Biochemist: The target is a PTS EIIA type-2 domain-containing protein from Alphaproteobacteria: MNINDMLSDDAFLVNFKGTSKKQVLEELSKLAESKIGINSRSLLENLTKREKLGSTAVGNGIAIPHANVTNIDKPYVFVSTLVNGLDFNSSDDIPVDIIFLLIAPDNKGSEHLQALALISRLLRNKELTTKLRGCKSKESALAVISQSIREEAA

The starting design is a 94-residue minibinder: SEAFEEFVEIIKNMESFKNEFPGIVELAKELKEADDVEEFIKYFSKILSEIKKREKELEAEGLLSDSTENDAQFIEFVLRQRIIQLKIEKAEKN

How does it sit?

Structural biologist: Mainly on its fifth helix. Binder F74 and F77 cover a hydrophobic patch around target V58, I84 and I88 lie against target L53, and D71 pairs with target R124. All structures and outcomes here are computed, with nothing measured in a lab. Each mutant edits the template, the best binder so far.

Biochemist: Does N70Q/F77Y make the binder stick better?

Structural biologist: No, predicted binding worsens. Binder N70 hydrogen-bonds to target R124's backbone, and F77 nestles among target T56, A57, V58, I64 and L116. The mutant cannot be placed reliably; burying a hydroxyl may be costly, but either edit could be responsible.

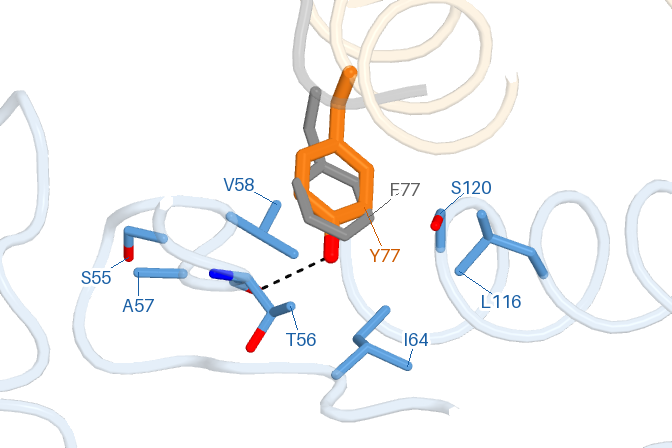
F77Y beside target V58, I64 and L116, with the old side chain gray, the new orange and target residues blue. Only one of the repeated predictions is pictured each time, with dashes for its possible hydrogen bonds; the description keeps to bonds found in a majority of the models.

Biochemist: Does Q73M strengthen or weaken the complex?

Structural biologist: It strengthens it greatly in the prediction, and becomes the template. Glutamine hydrogen-bonds to target N60, whereas methionine lies along V58, G59 and N60. Covering that loop with a flexible, nonpolar chain apparently outweighs the bond.

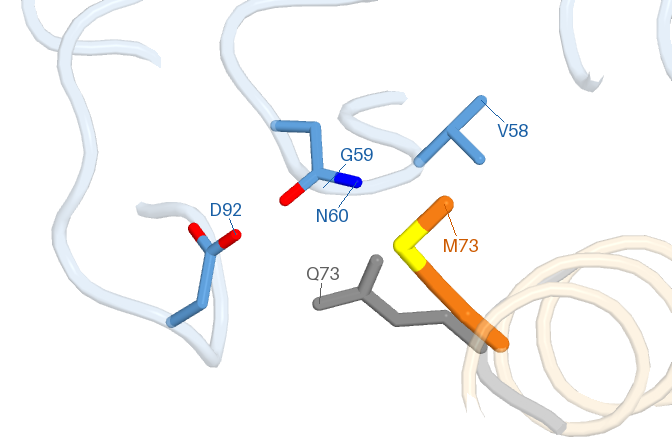
Q73M beside target V58, G59 and N60.

Biochemist: Which way does binding move with K12Q/Q81T/I84W?

Structural biologist: Downward, as modelled. Binder position 12 loses a marginal contact. T81 still touches target H66 and L116 but lacks glutamine's hydrogen bond to R50, while W84 trades target L53 for G54. Either loss might matter.

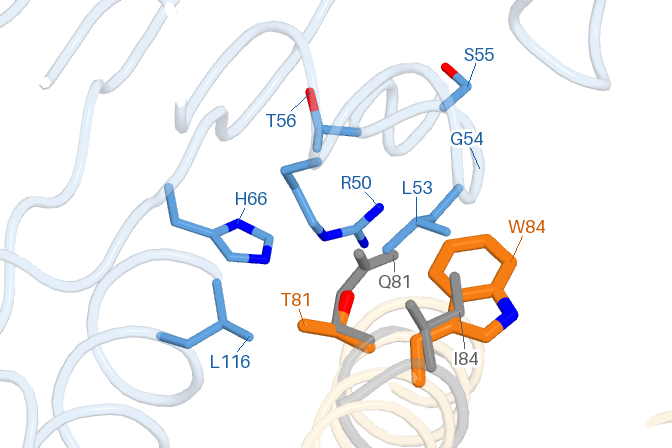
Q81T/I84W near target R50, L53 and H66.

Biochemist: Does N70S/F77L give the target a stronger partner?

Structural biologist: No, a much weaker one is predicted, with no dependable docking. Serine may fall short of target R124 and K126, which asparagine reaches, and leucine may underfill the ring's pocket.

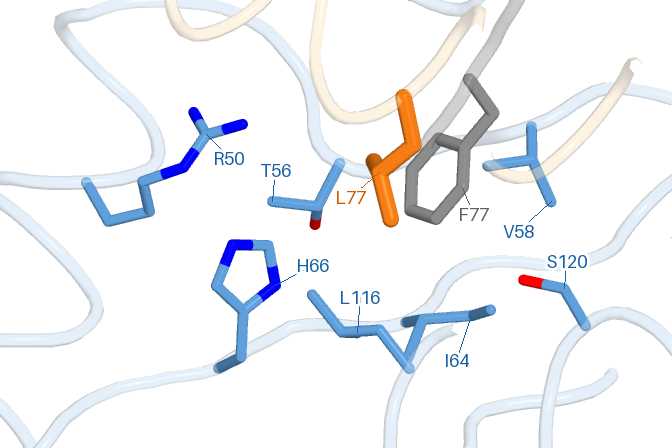
F77L near target V58, I64 and L116.

Biochemist: How does A3I affect recognition?

Structural biologist: Predicted recognition is essentially unchanged. Neither side chain, early in the binder's first helix, keeps contact with the target. The template stays.

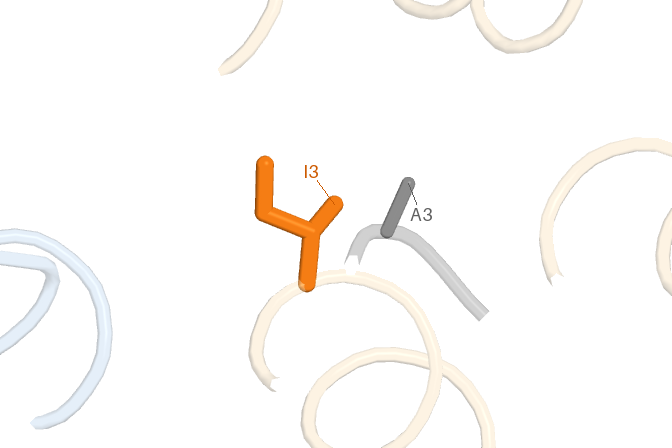
A3I, with the old binder overlaid on the new pose and no target residue close enough to draw.

Biochemist: Where does E9R/F74M/I84F rank against the template?

Structural biologist: Far below in predicted binding, without a trustworthy pose. Binder E9 has no stable contact in this template, but F74 rests on target S120 and R124, and I84 on R50 and L53. Losing the ring at 74 is one plausible cause.

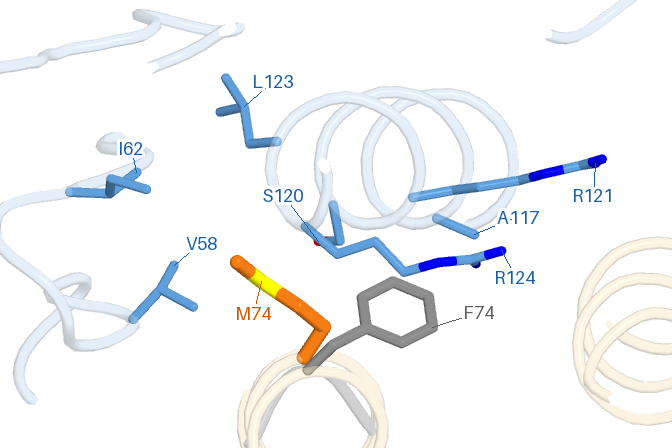
F74M near target S120, L123 and R124.

Biochemist: Does I10K/K12E/I84F improve binding?

Structural biologist: No, computed binding is far worse, and the placement is uncertain. Binder I10 and K12 only graze target A117 and R121, respectively. Lysine may suit that spot poorly, or phenylalanine may crowd target L53; I84F recurs here, but never alone.

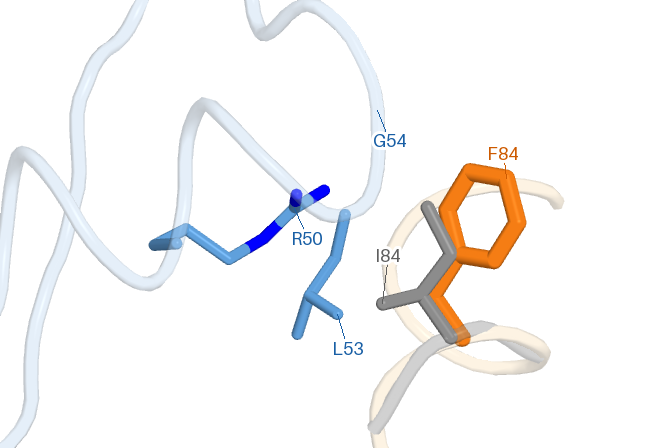
I84F near target R50, L53 and G54.

Biochemist: Is the complex stronger or weaker with E6I/I10F?

Structural biologist: Much stronger, by prediction, so both edits enter the template. I6 keeps glutamate's contact with target L113 and adds Q114. F10 spreads across target A117, S120 and R121, where isoleucine hardly reached. Binder F44 also meets target L113. The first helix probably supplies a second hydrophobic surface, though the credit cannot be divided.

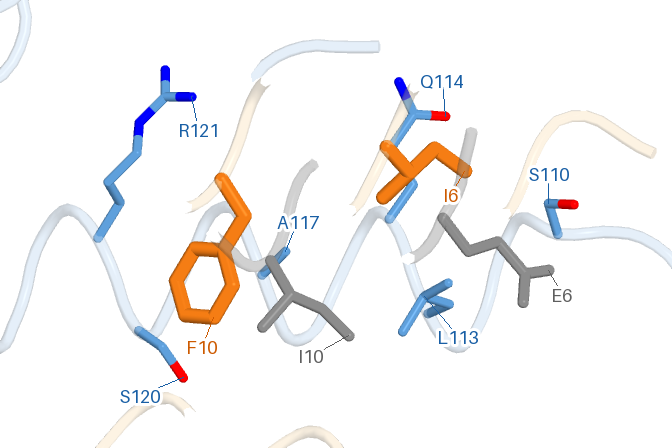
E6I/I10F near target L113, Q114, A117 and R121, with the old binder overlaid on the new pose.

Biochemist: In which direction does N13P/F74Y/R82E shift binding?

Structural biologist: Upward in the model, making this the template. Where asparagine brushed target R124, P13 bonds to it through the backbone and leans on R121. Y74 keeps the ring's packing and adds hydrogen bonds to target N60 and L123's backbone. E82 retains contact with target L113 and bonds to its backbone and H112. Any of these could contribute.

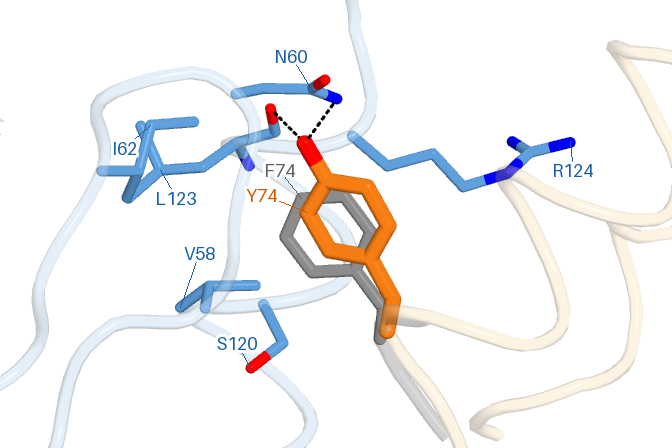
F74Y among target V58, N60, L123 and R124.

Biochemist: Does F4E/D36T make a stronger partner?

Structural biologist: No, an equivalent one is expected. Neither position engages the target before or after. Binder P13's bond to target R124 disappears without evident cost, and the template stands.

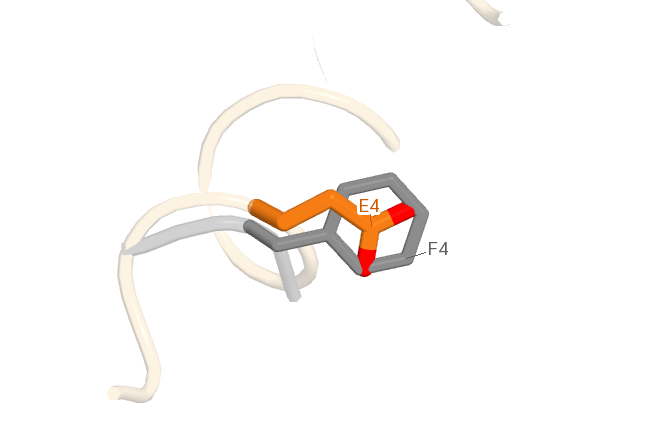
F4E, with no target residue close enough to draw.

Biochemist: What does V78H do to recognition?

Structural biologist: Predicted recognition suffers. Valine sits lightly against target L113, L116, A117 and S120. Histidine presses on L113 and A117, while binder F44 and E82 lose packing and a backbone bond, respectively, to target L113. A larger, polar ring may displace its neighbours.

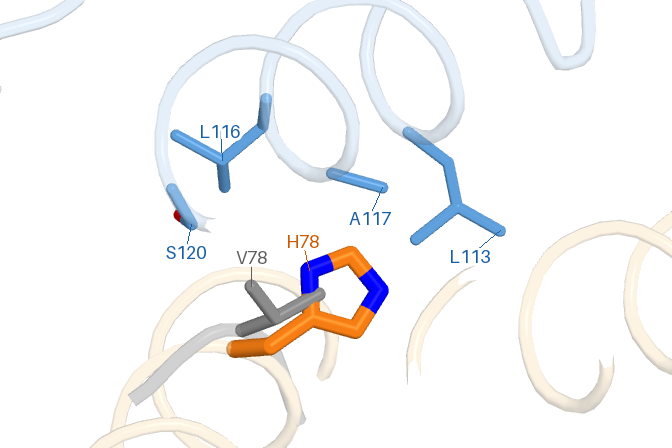
V78H facing target L113, L116, A117 and S120.

Biochemist: How does Y74S rank?

Structural biologist: Far below the template, as computed. Serine touches only target R124, giving up V58, S120, L123 and the hydrogen bonds. Binder E9's salt bridge to target R121 also goes. The ring seems to anchor this whole region.

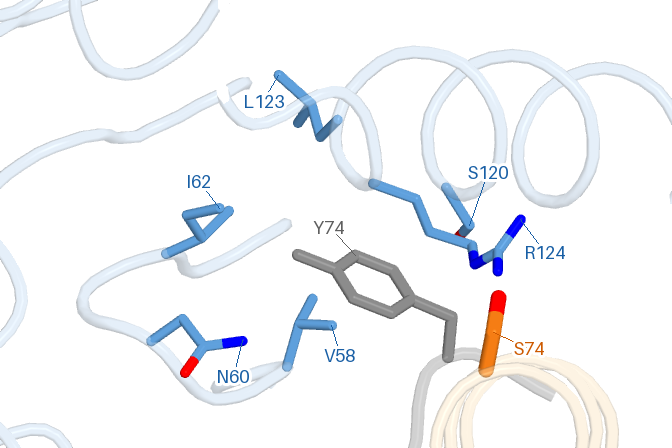
Y74S near target V58, S120, L123 and R124.

Biochemist: Does Q85M help the binder stick?

Structural biologist: No, predicted binding stays roughly level. Methionine adds target H66 and N68 to glutamine's contact with H112, but extra contact brings no evident gain, so Q85 remains.

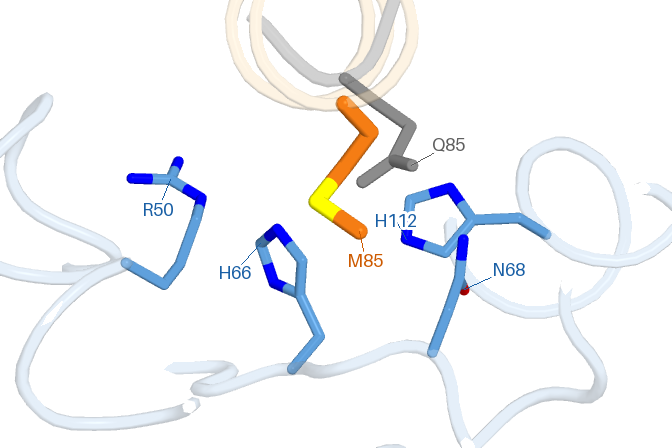
Q85M near target H66, N68 and H112.

Biochemist: Does K42V/Y74F strengthen or weaken the complex?

Structural biologist: Neither, in the prediction, so the template holds. Binder position 42 stays out of contact. Phenylalanine loses the hydrogen bonds but keeps target V58, S120, L123 and R124 covered, suggesting that the ring matters more than the hydroxyl.

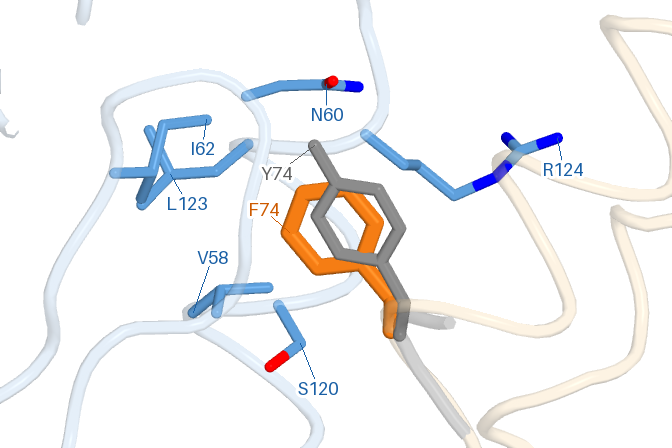
Y74F among target V58, N60, L123 and R124.

Biochemist: Which way does M73L/F77W/I88M take binding?

Structural biologist: Sharply downward, as modelled. L73 loses hold of the target's V58–N60 loop. W77 bonds to target A57's backbone and reaches L116 and S120 but leaves T56, while M88 adds target K49 and R50 to L53. Binder E9 loses its bonds to target R121. Lost loop coverage or an oversized ring could explain the drop.

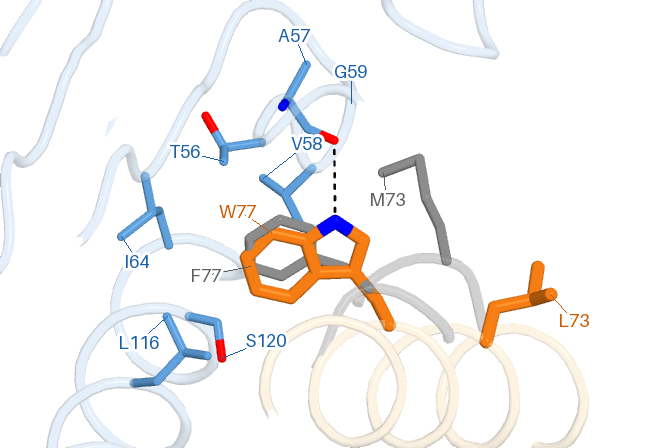
F77W/M73L near target A57, V58, G59 and I64.

Biochemist: Is E2D/N70V/E82L a stronger partner?

Structural biologist: No, it is predicted to be far weaker. D2 turns a glancing contact with target S110 into a hydrogen bond. However, V70 exchanges a bond to target N60 for packing on R124, and L82 touches target L113 without glutamate's hydrogen bonds. Those polar losses may be responsible.

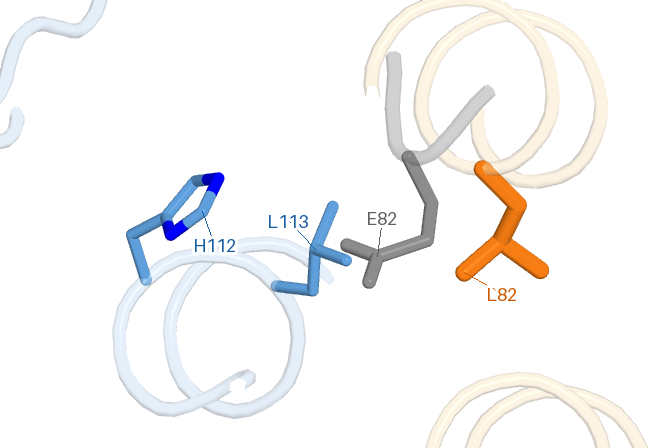
E82L beside target H112 and L113.

Biochemist: How does recognition respond to K12R/N70D/Q81H?

Structural biologist: It looks much the same in the model, and the template is kept. D70 retains the bond to target N60 and gains a salt bridge with K126, but R12 brings positive charge near target R121. H81 still bonds to target R50 and S55, swapping L116 for T56. Gains and costs may cancel.

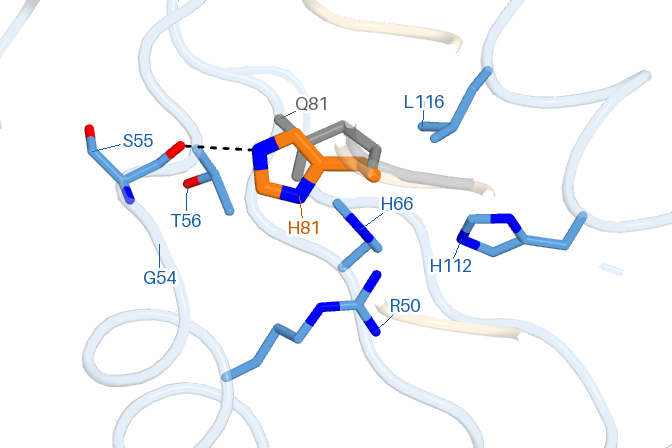
Q81H near target R50, S55, T56 and H66.

Biochemist: Where does E2M/E9I/M73R rank?

Structural biologist: Far below the template in predicted binding. M2 gains packing on target S110 and L113. I9 meets target L118 but forfeits the R121 salt bridge. R73 pairs with target D92 yet loses G59. Removing the acid or charging the loop contact could each hurt.

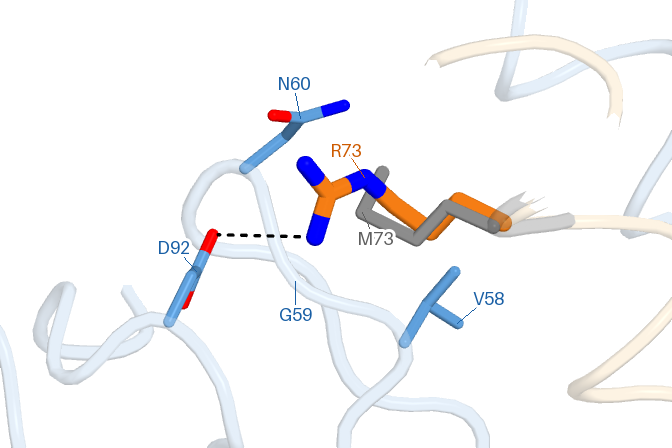
M73R near target V58, G59, N60 and D92.

Biochemist: Which design is best overall?

Structural biologist: The one carrying E6I/I10F/N13P/Q73M/F74Y/R82E, with a confidently modelled interface and far better predicted binding than the start: SEAFEIFVEFIKPMESFKNEFPGIVELAKELKEADDVEEFIKYFSKILSEIKKREKELEAEGLLSDSTENDAMYIEFVLRQEIIQLKIEKAEKN

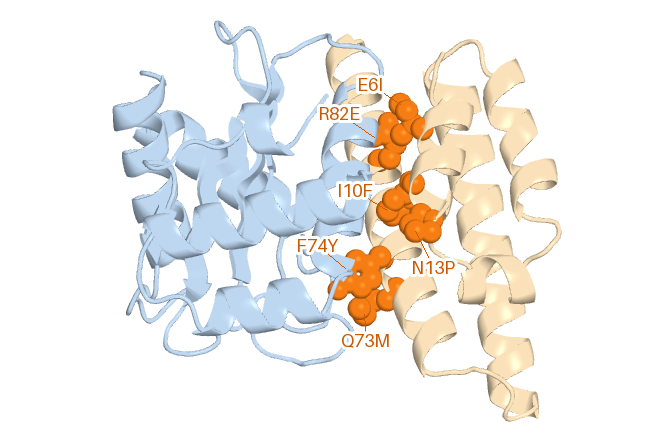
The final complex, with the target pale blue, the binder pale orange and side chains differing from the start as orange spheres.

Biochemist: What does this target want from a binder?

Structural biologist: The predictions favor a hydrophobic centre on the binder's fifth helix: methionine at 73 over the target's V58–N60 loop, phenylalanine or tyrosine at 74, and a small residue such as valine at 78. The first helix supports it with I6 and F10 along the target's L113–R121 stretch. The best design also keeps F77 against target V58 and I64, and I84 and I88 against L53; replacements there fare worse, though always alongside other edits.

Around that centre, the models favor polar partners: binder E9 and D71 for target R121 and R124, asparagine or aspartate at 70 for N60, glutamine or histidine at 81 for R50, and E82 for H112, although none is tested alone. The clearest things to avoid are stripping the ring from 74 and putting histidine at 78. Leucine or arginine at 73 and larger aromatics at 84 are also suspect, while the edits away from the interface offer no predicted gain.